# Fitting a nanobody to a helical face of dihydroneopterin aldolase

A helical surface that mixes oily and polar side chains poses a double problem. A binder must cover the nonpolar atoms while finding partners for the polar groups it takes out of water. Here that surface belongs to 7,8-dihydroneopterin aldolase from Legionellales, and the binder is a nanobody. All structures and outcomes come from computation, with nothing measured at the bench.

Target sequence: MDTLHIKALNVSTKIGVYAWEQRINQQLLIDISIETDISACEDDLSKTIDYAALCETVTHFVEANSFQLIETVANEVAQLIQQQFKVAQITVAVSKPHAVKNAGTIQVIVRR

Starting nanobody: EVQLQASGGGLVQAGGSLRLSCAASRSISEFYMMGWYRQAPGKQRELVASINRKGSTIYPDSVKGRFAISRDNAENTVYLQMNSLKPEDTAVYYCNTIGKGARSFWGQGTQVTVSS

Numbering runs sequentially along each chain, without an antibody scheme. Residues belong to the nanobody unless marked as the target's. Each mutant is made from and compared with the reference, the best design so far, which is initially the starting nanobody.

## The central patch and its flank

What does M33F+I98Y do? The pair is predicted to be harmful. M33 in CDR1 lies against target T57, H60 and F61, while I98 in CDR3 meets target F61, L80 and Q84. With rings at both positions, the model finds no reliable arrangement, and neither edit can be blamed individually.

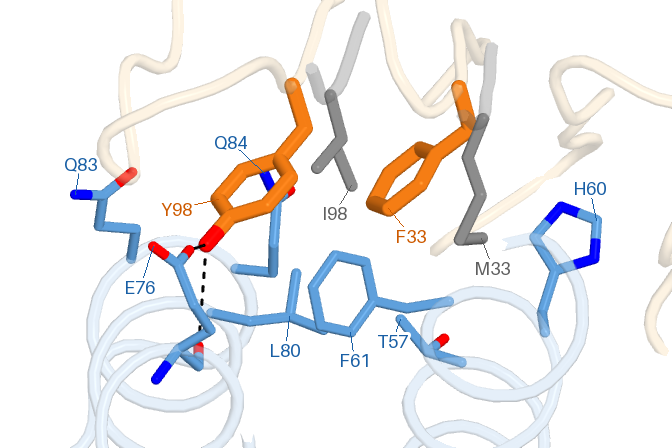
M33F+I98Y near target H60, F61 and L80, with old side chains gray, new ones orange and target residues blue. Each close-up shows one of several predicted models, with close polar atoms joined by dashes; the text goes by what most predictions agree on, which may be fewer bonds.

How does I98Q fare? It is much less likely to bind, by the model. Its placement is uncertain, but a polar amide is plausibly a poor cover for target F61 and L80.

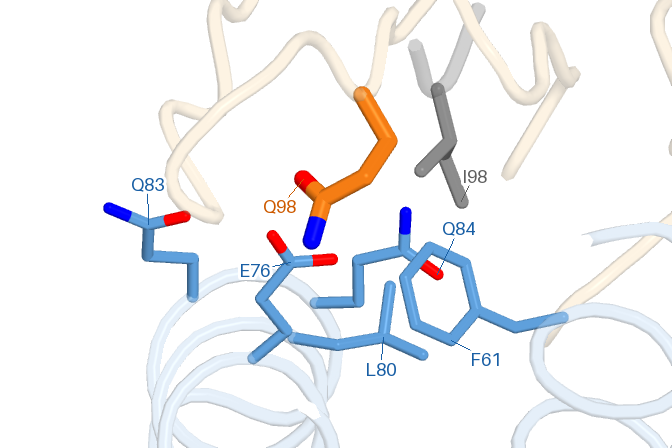
I98Q near target F61, L80 and Q84.

What about I58M, in CDR2? The prediction is that it is harmful. I58 rests against target E56 and H60. Methionine is also nonpolar, yet gives no dependable pose, so oiliness alone seems insufficient.

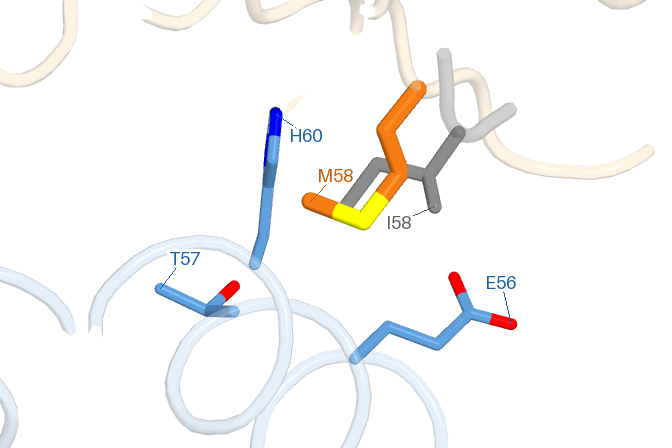
I58M near target E56, T57 and H60.

What happens with M33F alone? This edit is predicted to be very harmful. A rigid phenyl ring may follow target T57, H60 and F61 less well than flexible methionine does, though the mutant cannot be placed well enough to tell.

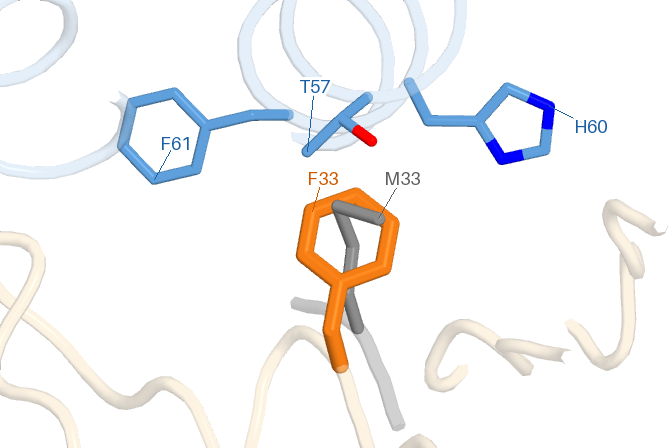
M33F near target T57, H60 and F61.

## The polar rim

How does N52T+G101Q compare? By the model, it is far less likely to bind. N52 in CDR2 touches target A64, and the backbone of G101 in CDR3 hydrogen-bonds to target E76. The mutant's pose is unresolved, and either edit could be responsible.

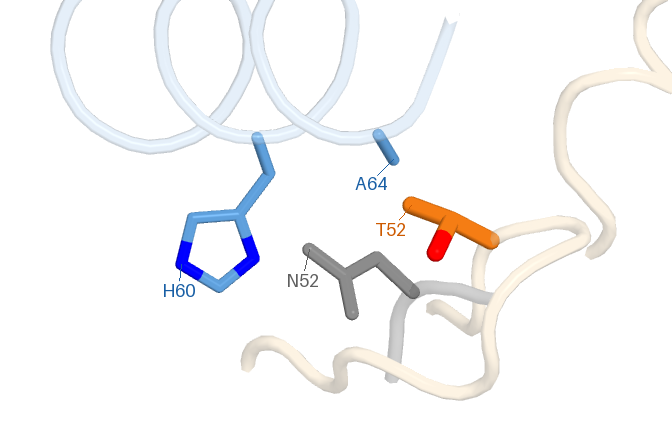
The N52T edit near target H60 and A64.

And N52S by itself? Serine is predicted to be very harmful. No trustworthy pose emerges, but both serine and threonine lack asparagine's amide and reach, which may matter beside target A64.

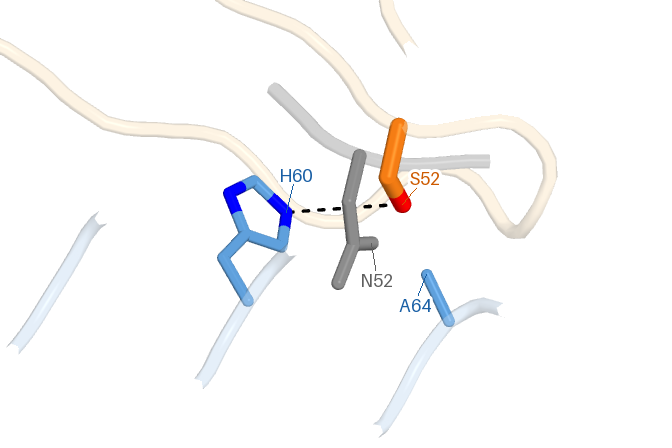
N52S near target H60 and A64.

What follows from S104Y, in CDR3? Binding becomes much less likely, by the model. S104 hydrogen-bonds to target Q84 and, through its backbone, to target Q83. Tyrosine carries its hydroxyl much farther out and may crowd these glutamines, though its position is uncertain.

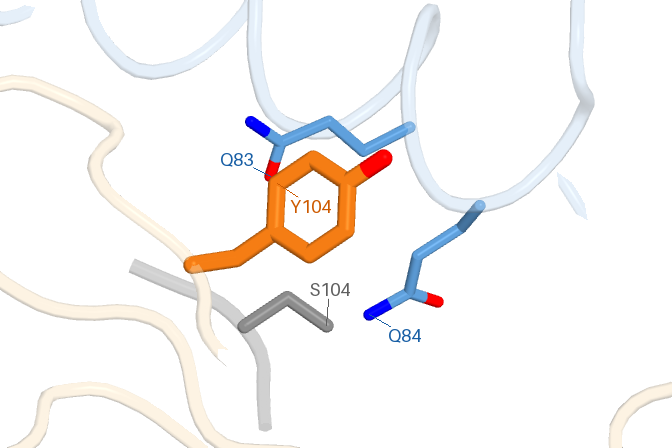
S104Y near target Q83 and Q84.

## CDR2 along the helix

What is the effect of I58N? It is predicted to be harmful. Asparagine gives up nonpolar surface beside target E56 and H60, and no convincing pose shows a polar contact in return.

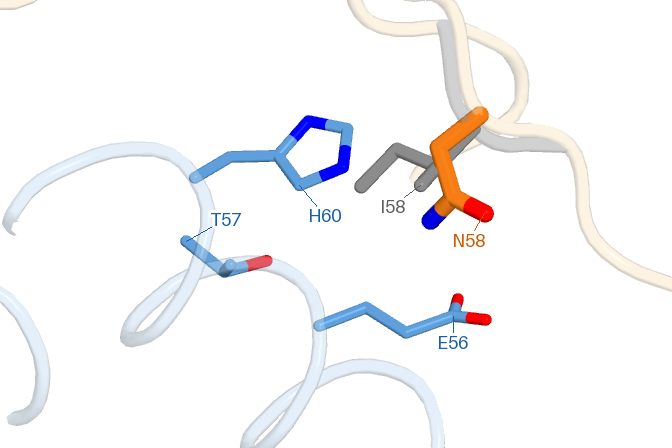
I58N laid onto the earlier design's pose, near target E56, T57 and H60.

Where does S56K lead? This mutant is more likely to bind, by the model, and becomes the reference. S56 only grazes target H60, whereas lysine lies against it. The gain probably comes from lysine's long hydrocarbon stem, since no salt bridge appears.

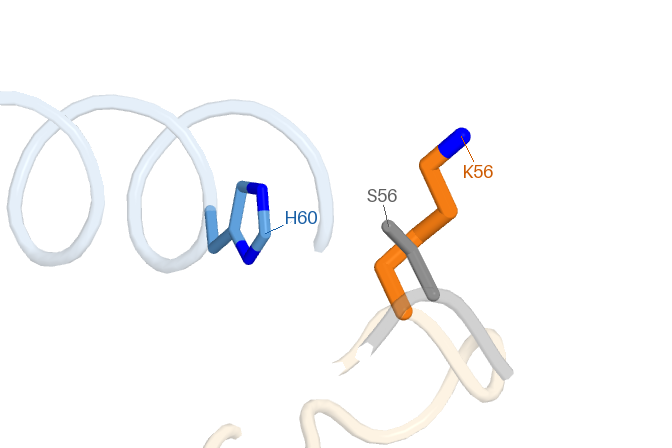
S56K beside target H60.

## CDR3 and the second helix

What does N96S do? The model predicts it to be very harmful. N96 hydrogen-bonds to target Q84. The shorter serine may not span that gap, although no firm pose confirms this.

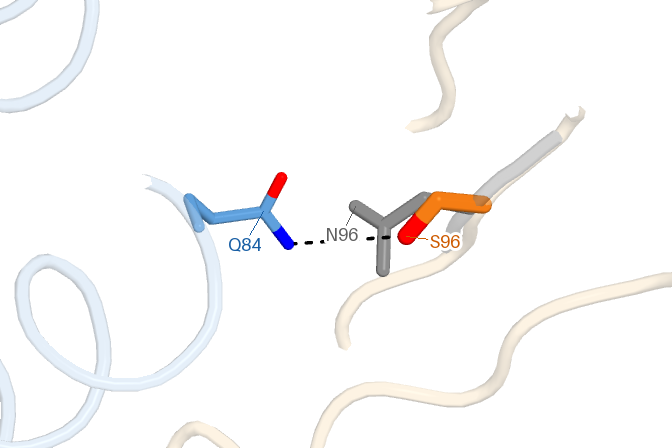
N96S near target Q84.

How about I98L? It is far less likely to bind, by the model, and has no reliable placement. Leucine matches isoleucine in size but branches farther from the backbone, so shape seems to matter against target F61 and L80.

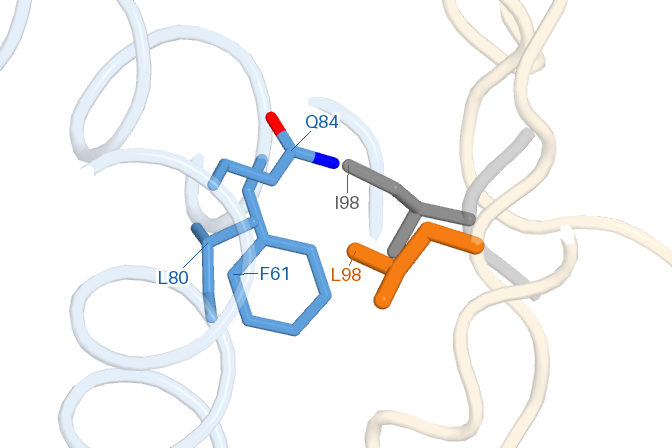
I98L near target F61, L80 and Q84.

What comes of G99I? The edit is predicted to be harmless but no help, so it is not kept. G99 brushes target F61, while isoleucine makes no lasting target contact, and Y32 loses touch with target A64. The added bulk apparently covers nothing useful.

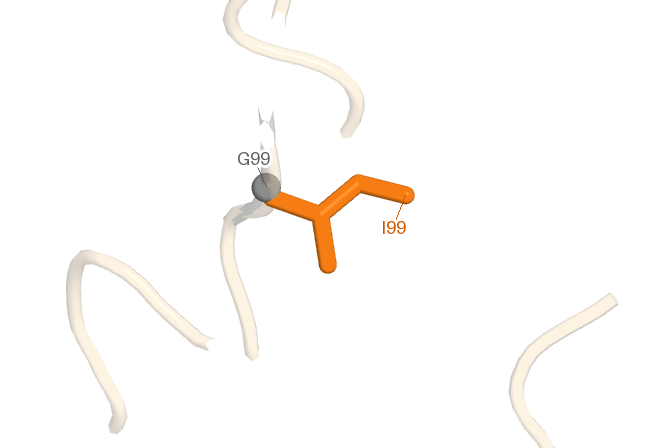
G99I, with no target residue close enough to be drawn.

## Across both helices

How does I58K+S104W fare? Together they are predicted to be very harmful. In the reference, I58 meets target E56, T57 and H60, and S104 bonds to target Q83 and Q84. The mutant's pose is unclear. Tryptophan may crowd the glutamines, as suspected for tyrosine, but lysine's share is unknown.

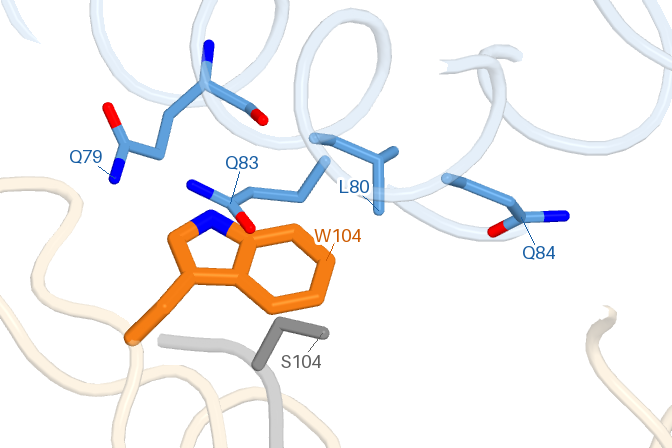
The S104W edit near target Q79, L80, Q83 and Q84.

What about T57M+I98V? The model makes this mutant more likely to bind, and both edits enter the reference. The nanobody's residue 57 only skims target H60, before and after. V98 keeps target F61 and L80 but no longer touches target Q84, and Y32 loses target A64. Valine shares isoleucine's branching next to the backbone, which may preserve the fit, but the contacts explain no gain and neither edit is isolated.

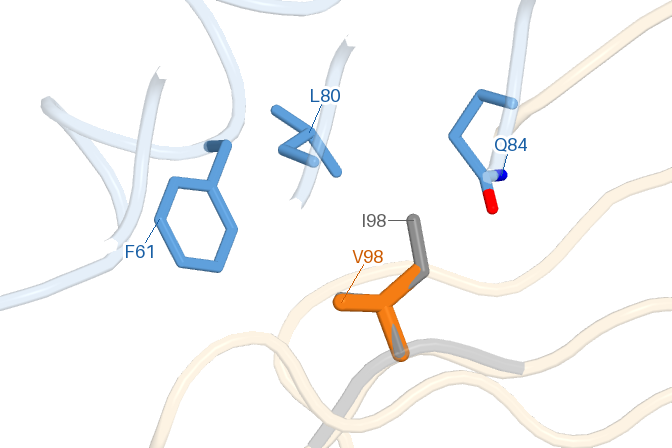
The I98V edit near target F61, L80 and Q84.

What does A102V change, in CDR3? It is predicted to be harmful. Valine trades target F61 for target L80 and loses the backbone hydrogen bond to target Q79, keeping the one to target Q83. S50 and N52 gain bonds to target H60, but M33, Y37 and K56 lose close contact with target T57, Q84 and H60, respectively. The extra bulk seems to shift the whole nanobody.

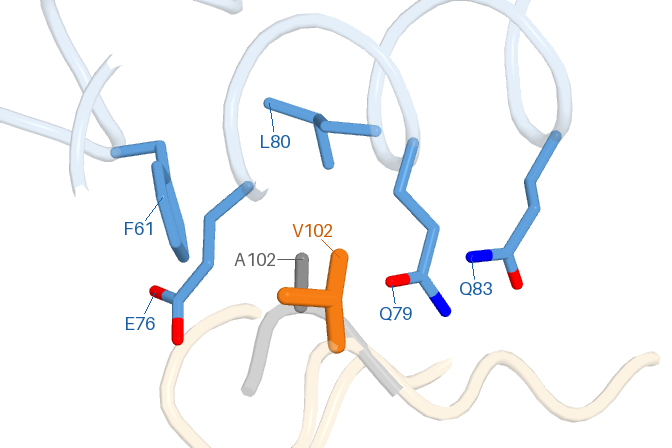
A102V near target F61, E76, Q79, L80 and Q83.

And I58Y? Tyrosine is predicted to be helpful and joins the reference. It leaves target T57 and H60, keeps target E56 and reaches target A53, while Y32 regains target A64. A long, flat ring may cover this stretch of helix in a way the other side chains tried cannot.

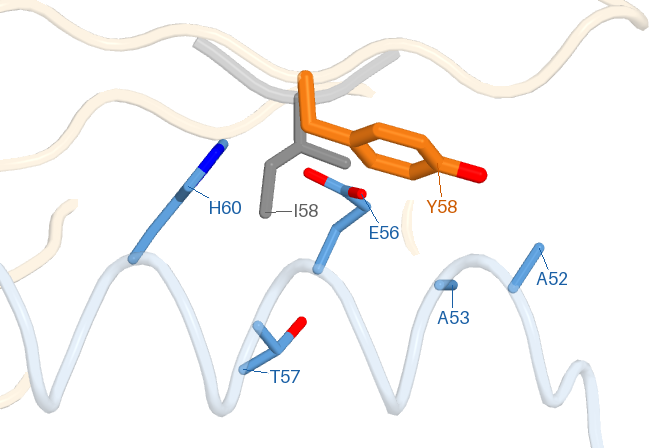
I58Y near target A53, E56, T57 and H60.

What results from K56S+Y58L? By the model, binding is much less likely. Serine replaces lysine's contact with target H60 by a backbone hydrogen bond, and leucine meets target E56 and H60 but misses target A53. S50 and N52 also gain bonds to target H60. Meanwhile Y32 loses target A64, M33 loses target T57, and A102 loses its bond to target Q79. The new hydrogen bonds apparently cannot repay these losses, though the two edits' shares are unknown.

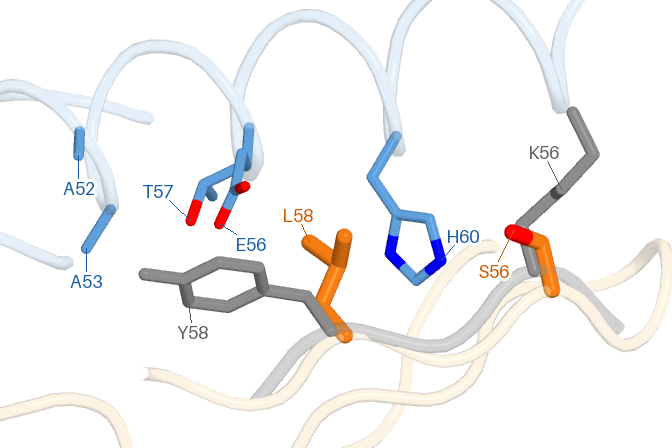
K56S+Y58L near target A53, E56 and H60.

How does M33Y+G101K compare? The pair is predicted to be harmless, with no clear gain, and the reference stays. Y33 gives up target F61, still touches target T57 and H60, and hydrogen-bonds to that threonine. Residue 101 keeps its backbone bond, by now to target Q79, while R45 loses contact with target K86. The hydroxyl may let tyrosine fit where phenylalanine does not, but the second edit and the changed reference cloud that comparison.

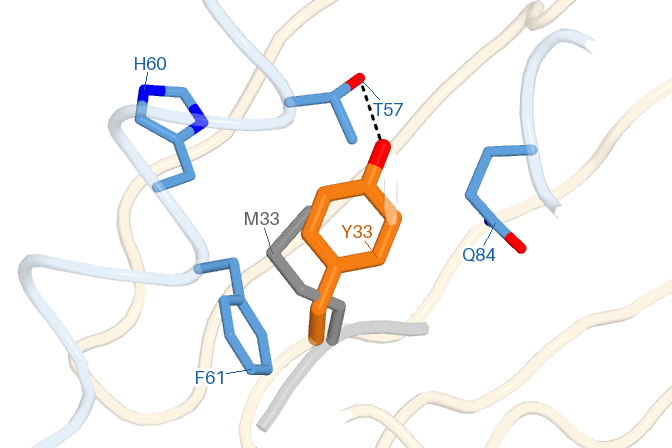
The M33Y edit near target T57, H60 and F61.

## What this surface asks of a binder

The best design carries S56K+T57M+I58Y+I98V. By the model, it is far more likely to bind than the starting nanobody, and its interface is confidently predicted.

Final nanobody: EVQLQASGGGLVQAGGSLRLSCAASRSISEFYMMGWYRQAPGKQRELVASINRKGKMYYPDSVKGRFAISRDNAENTVYLQMNSLKPEDTAVYYCNTVGKGARSFWGQGTQVTVSS

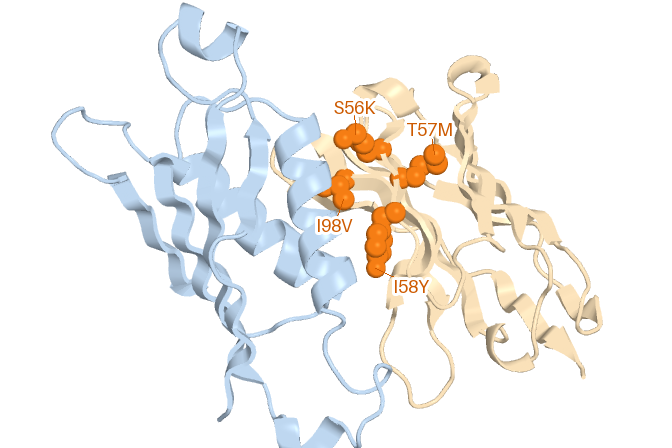
The final complex, with the target pale blue, the nanobody pale orange and side chains that differ from the start as orange spheres.

At the centre, the predictions favor closely fitted nonpolar side chains around target F61 and L80: methionine at 33, valine or isoleucine at 98, and a small alanine at 102. Along the first helix, they favor longer side chains, with K56 against target H60 and Y58 reaching target A53 and E56. Y32 covers target F61, A64 and N65, while N52 and K54 hydrogen-bond to the backbone of target H60 and E63.

On the second helix, the predictions favor keeping the polar network. Y37, N96 and S104 bond to target Q84, the backbone at 101 and 102 bonds to target Q79, and that of 102 also bonds to target Q83.

They disfavor shortening N52 or N96, enlarging A102 or S104, phenylalanine at 33, leucine or glutamine at 98, and methionine or asparagine at 58. Even a chemically similar replacement should be judged by its shape and by the contacts it disturbs elsewhere.